# Editing a minibinder against the KH-like domain of Der

The target was the KH-like domain of the GTPase Der from Solidesulfovibrio magneticus, and the starting design was a 93-residue helical minibinder. All structures and binding outcomes here were estimated computationally, and none was measured.

Target sequence: IRIGTGELNRAMRASLDKHQPPLVNGRRAKFYYLTQAADAPPTFVFFVSDTERVRDSYIKYLENSLRKLFGIATAPVKVVCRASH

Starting design: SVRRAAERIIEAPLRDLERILREGDLRRGERRFDRLMRNFVRDINHFSDRYRDDPRLRAYEAAFTATIIELKKRFHEYEEALEARDDDDGDDQ

The predicted pose of the binder on its target:
């Protein structure tokens, strides 16, 4: 499955607005951009302010939101977070 | 053209970053950088929607991703440089 970049980023933004990331050491991770880097398995890369503030449970929430919205029920997906440095 | 549209979308945040880097105010710089990134991604989304049928879309999106990485890297280096200056000046009375 291949999902358009605009659709991905609108879905990510809506998910962030519904449940913002938790505070970690006084700050929340910022999620800037989402892209699909591969099709098989579908691989989603989140570009974030820093990876140390990204909790696994929050990434699971984002993954579940993508699965629900785009109909990726039980198929395997990969989710990767990157800071630019 | 589509190429020129992509070039303009990339050039804008790089130009805006230069303005932020000249001011030397870390907290204001952070807020302005966050706005810069949101504006850039909004432009990427509109571009990807408008040109969804262009066979070169993936190449343009790779350039947008590279620009995201460059913007973050330069802002991170700026933050590090400002924090290092504050540490050096911290003993000044």
């Amino acid at each position: 499955i291949r999902i358009g970049t605009g659709e991905l980023n609108r879905a990510m933004r809506a998910s962030l607005d519904k449940h913002q990331p938790p505070l970690v050491n006084g700050r929340r991770a910022k999620f800037y951009y989402l892209t699909q880097a591969a099709d098989a398995p579908p691989t989603f890369v989140f570009f974030v302010s820093d990876t140390e503030r990204v909790r696994d449970s929050y990434i699971k929430y984002l993954e579940n939101s993508l699965r629900k919205l785009f109909g990726i029920a039980t198929a395997p997906v990969k989710v990767v977070c990157r800071a630019s440095h | 053209s589509v190429r020129r549209a992509a070039e303009r979308i990339i050039e804008a945040p790089l130009r805006d970053l230069e303005r932020i880097l000249r001011e030397g105010d870390l907290r204001r710089g952070e807020r302005r950088f966050d706005r810069l990134m949101r504006n850039f991604v909004r432009d990427i989304n509109h571009f990807s929607d408008r040109y969804r049928d262009d066979p070169r879309l993936r190449a343009y999106e790779a350039a947008f991703t590279a620009t995201i990485i460059e913007l973050k890297k330069r802002f991170h280096e700026y933050e590090e440089a400002l924090e290092a200056r504050d540490d050096d000046d911290g003993d000044d009375q």

The binder met the target through its second and third helices. Binder Met37, Val41, Ile44, Thr65, Ile68 and Ile69 lay against a strand surface formed by target Tyr32, Tyr33 and Phe47. Around that patch, binder Glu30, Asp34 and Asp49 formed salt bridges with target Arg27, Lys30 and Arg10, respectively. Each step was compared with the parent sequence, the best design up to that point.

## Step 1: Val41 to Gln

Predicted affinity declined sharply from the parent sequence. On the binder's second helix, Val41 had packed against target Asn9 and Tyr33. Glutamine hydrogen-bonded to target Asn9 and the Tyr32 backbone but lost the Tyr33 contact. The new bonds apparently could not repay the cost of burying a longer, polar side chain.

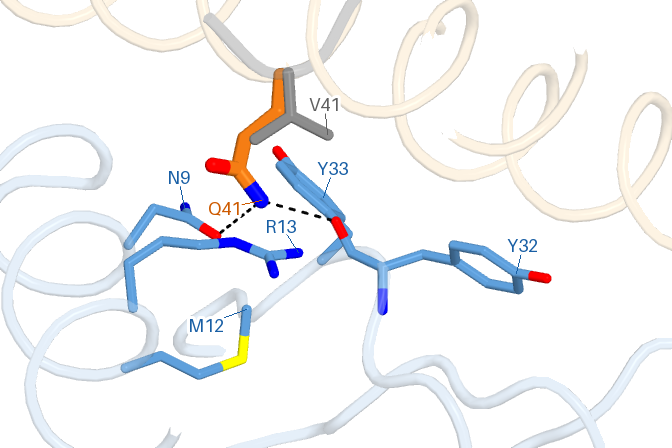
Val41 to Gln near target Asn9, Tyr32 and Tyr33, with the old side chain gray, the new one orange and target residues blue. These views use one predicted model apiece and draw its polar contacts as dashes; a bond that most other predictions lack is treated as absent in the text.

## Step 2: Val41 to Phe

Once this edit was made, the modelled interaction was severely undermined. The ring reached target Tyr32, Tyr33, Phe47 and Ser84, but valine's contact with target Asn9 disappeared, as did packing by binder Asp34 and Met37. Both larger replacements fared badly, suggesting that the site suited a compact side chain.

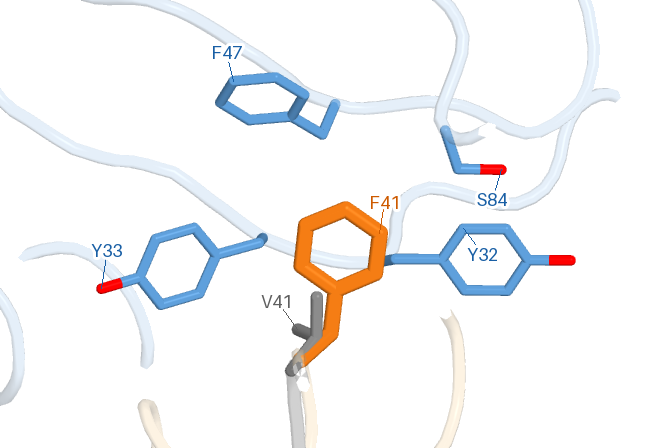
Val41 to Phe among target Tyr32, Tyr33, Phe47 and Ser84, with the old binder laid onto the new pose.

## Step 3: Met37 to Thr

The model indicated impaired binding for this edit. Both side chains touched target Tyr32 from the second helix, although binder Asp34 stopped packing against target Lys30 and binder Ile69 gained target Arg82. Short, polar threonine probably covered the aromatic ring less well than flexible methionine.

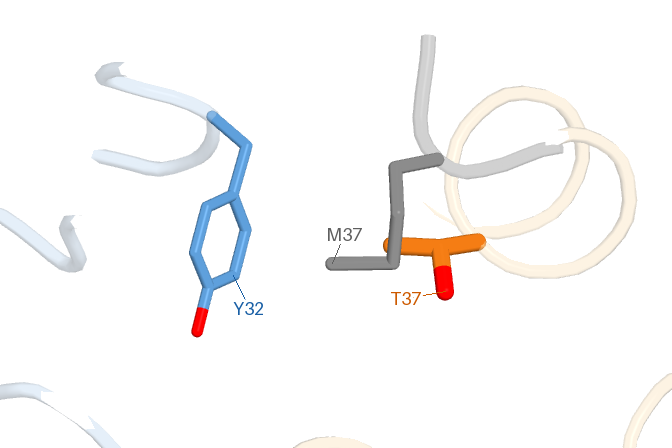
Met37 to Thr beside target Tyr32.

## Step 4: Phe33 to Tyr

Estimated affinity fell below that of the parent sequence. Either ring at this second-helix position only grazed target Tyr32, so the contacts did not explain the loss.

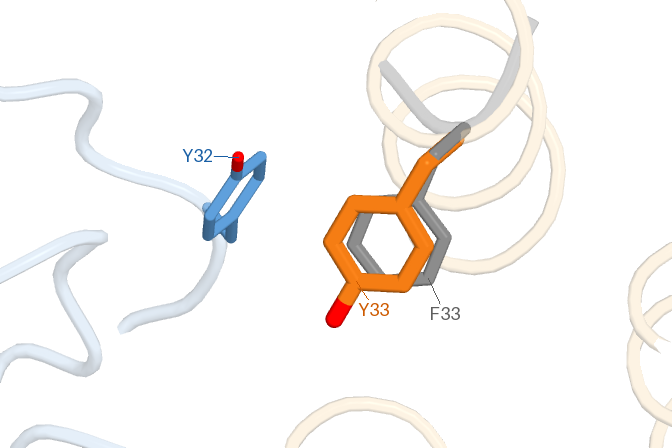
Phe33 to Tyr in the binder, beside target Tyr32.

## Step 5: Arg58 to Gln

With this edit, the predicted interaction was essentially preserved. Arg58, on the binder's third helix, had sat near the like charge of target Arg2, which neutral glutamine only brushed. Any repulsion there seemed to cost little, and the edit was not kept.

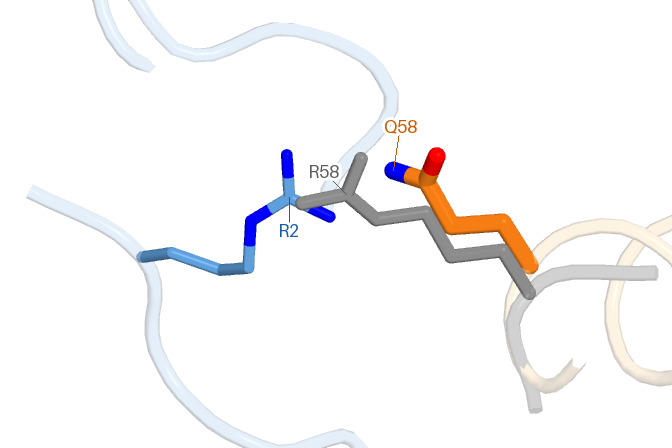
Arg58 to Gln near target Arg2.

## Step 6: Pro13 to Ala

The model returned weaker binding. Neither residue at this first-helix position made lasting contact with the target. An effect on the binder's own shape was possible, but the contacts offered no explanation.

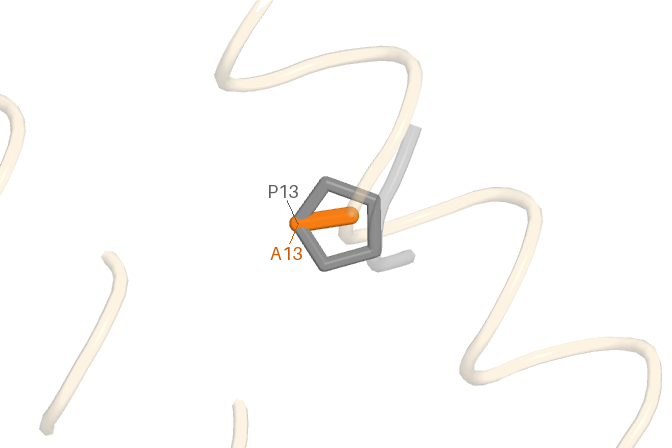
Pro13 to Ala, with no target residue close enough to be drawn.

## Step 7: Ser48 to Tyr

Computed affinity dropped far below that of the parent sequence. Ser48, on the second helix, had lightly touched target Thr5 and Gly6. The tyrosine variant could not be placed reliably on the target, perhaps because the ring had no room so close to the target's helix.

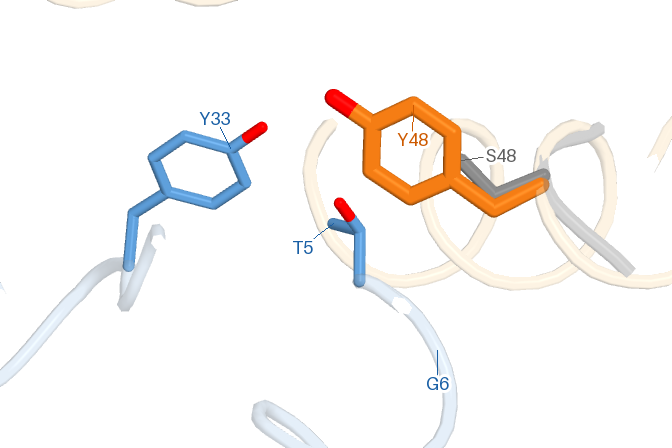
Ser48 to Tyr near target Thr5, Gly6 and Tyr33, with the variant laid onto the earlier pose.

## Step 8: Ile44 to Leu

After this edit, the modelled interaction was greatly weakened. Both isomers packed against target Tyr33 from the second helix, so the contacts alone did not account for the drop. The fit may have depended on isoleucine's branching close to the backbone.

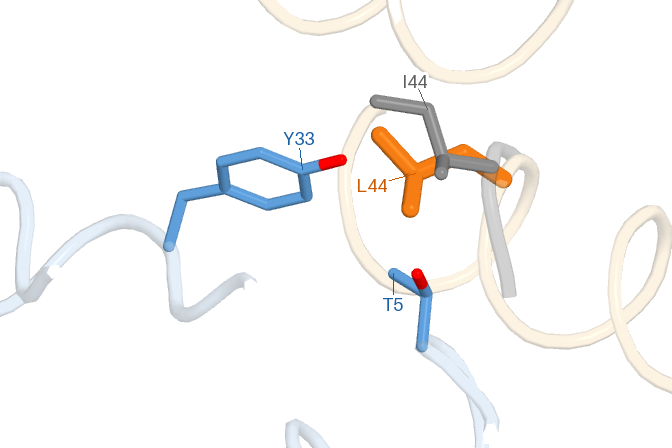
Ile44 to Leu beside target Thr5 and Tyr33.

## Step 9: Glu30 to Lys

The model reported reduced binding. Glu30, on the second helix, had formed a salt bridge with target Arg27, whereas lysine found no steady partner. Binder Asp34 also lost its packing against target Lys30. Removing the acid from this basic target loop was the likely cause.

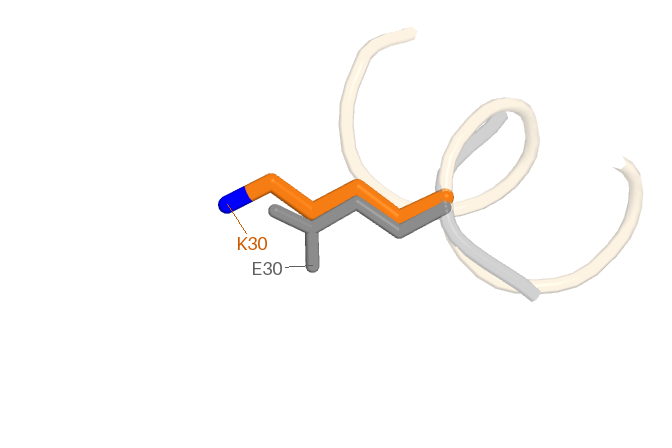
Glu30 to Lys, with the old binder laid onto the new pose and no target residue close enough to be drawn.

## Step 10: Glu61 to Lys

Predicted affinity fell steeply from the parent sequence. Glu61, on the third helix, had hydrogen-bonded to target Thr5, and the lysine variant had no dependable pose. Lysine could not accept that bond and added positive charge to a binder facing a basic surface, either of which might have mattered.

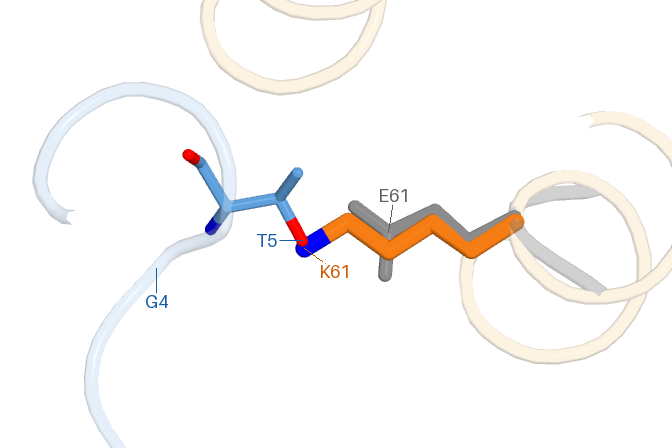
Glu61 to Lys near target Gly4 and Thr5, with the variant laid onto the earlier pose.

## Step 11: Glu30 to Tyr

Once tyrosine was in place, the computed interaction was badly undermined. The variant's position on the target was uncertain, leaving no contacts to compare. Like lysine, tyrosine lacked the charge that had paired with target Arg27, supporting a need for an acid here.

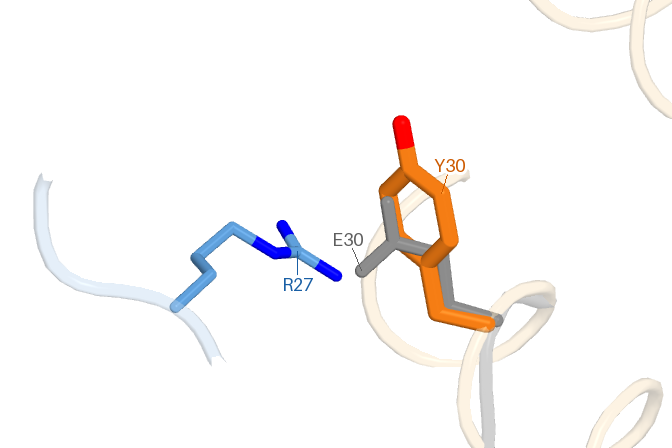
Glu30 to Tyr near target Arg27, with the variant laid onto the earlier pose.

## Step 12: Ile69 to Leu

The model indicated improved binding. Ile69, on the third helix, had packed against target Phe47 and Ser84. Leucine kept both and also reached target Arg82, probably because its branch lay farther from the backbone. The edit was carried forward into the parent sequence.

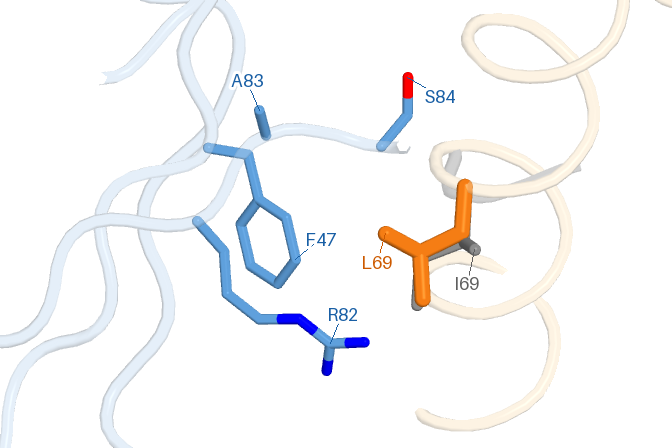
Ile69 to Leu beside target Phe47, Arg82 and Ser84.

## Step 13: Asp49 to His

Estimated affinity declined heavily from the new parent sequence. Asp49, on the second helix, had formed a salt bridge with target Arg10, and the histidine variant could not be positioned with confidence. A bulkier, largely neutral ring was presumably a poor substitute for that charge pair.

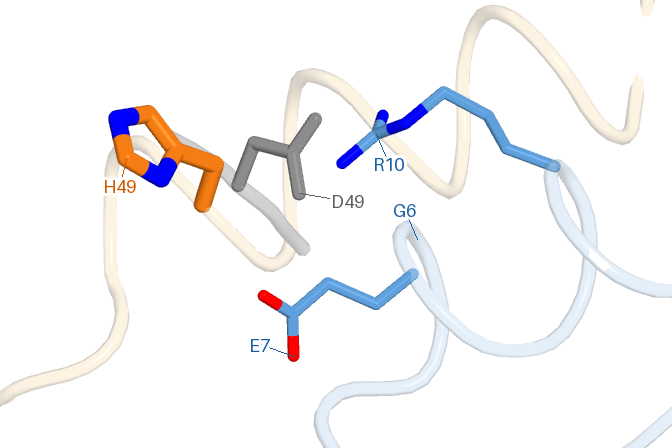
Asp49 to His near target Gly6, Glu7 and Arg10, with the variant laid onto the earlier pose.

## Step 14: Asn45 to Val

With this edit, the predicted interaction was strengthened. Valine packed against target Gly6 and Asn9 from the second helix, as asparagine had, although binder Val41 lost touch with Asn9. The contacts did not explain the gain, but a nonpolar side chain may have been cheaper to bury against the exposed backbone at the glycine. The edit joined Leu69 in the parent sequence.

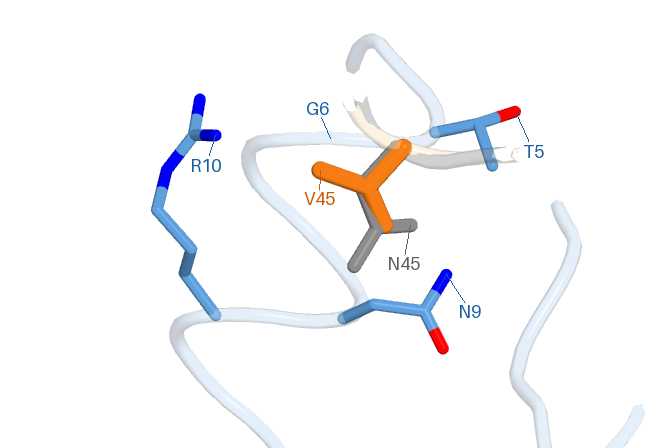
Asn45 to Val against target Gly6 and Asn9.

## Step 15: Asp34 to Asn

The model showed essentially unaltered binding. Asparagine kept the hydrogen bond from this second-helix position to target Tyr32 but gave up both the packing and the salt bridge with target Lys30. That charge pair therefore appeared dispensable, and the parent sequence stayed as it was.

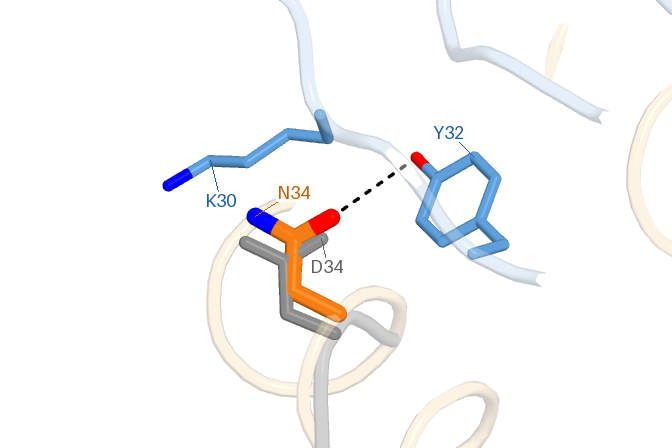
Asp34 to Asn near target Lys30 and Tyr32.

## Step 16: Lys72 to Ile

Computed affinity improved over the parent sequence. By then, Lys72 on the third helix had been hydrogen-bonding to the backbone of target Val48 and touching target Ala83 and Ser84. Isoleucine kept only Ser84 of these and settled against target Tyr32 and Phe47. Binder Phe33, Val41 and Lys73 also gained packing with target Tyr32, Asn9 and Ser84, respectively. A hydrophobic side chain apparently suited this aromatic surface better than a charged one, and the edit was kept.

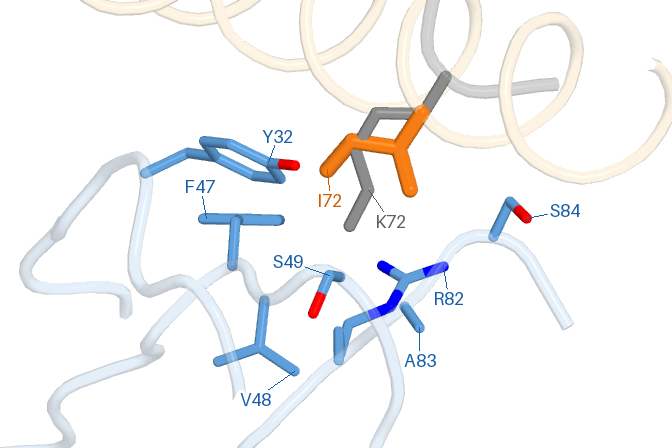
Lys72 to Ile among target Tyr32, Phe47, Val48, Ala83 and Ser84.

## The resulting design

The best design combined Ile69 to Leu, Asn45 to Val and Lys72 to Ile. It was predicted to bind far better than the starting design, with a confidently modelled interface.

Final sequence: SVRRAAERIIEAPLRDLERILREGDLRRGERRFDRLMRNFVRDIVHFSDRYRDDPRLRAYEAAFTATILELIKRFHEYEEALEARDDDDGDDQ

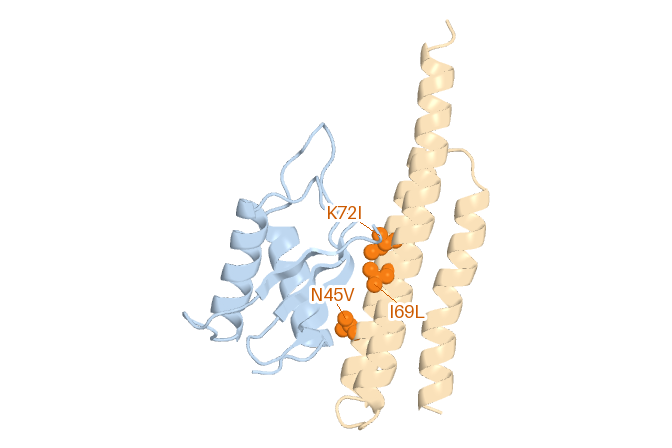
The final complex, with the target pale blue, the binder pale orange and the side chains that differ from the start as orange spheres.

## What the predictions favored

The predictions favored closely fitted hydrophobic side chains over target Tyr32, Tyr33 and Phe47: binder Met37, Val41, Ile44, Leu69 and Ile72, alongside the untested Thr65 and Ile68. Shape mattered, since leucine beat isoleucine at binder position 69 but did far worse at 44. Against the target helix around Gly6, they favored valine at binder position 45 and small serine at 48.

At the rim, they favored keeping binder Glu30 for target Arg27, Asp49 for target Arg10 and Glu61 for target Thr5. The charges on binder Asp34 and Arg58 mattered little. The changes to avoid were larger side chains at binder positions 41 and 48, threonine at 37 and loss of the acids at 30, 49 and 61. Binder Pro13 and Phe33 were also better left alone, for reasons the contacts did not reveal.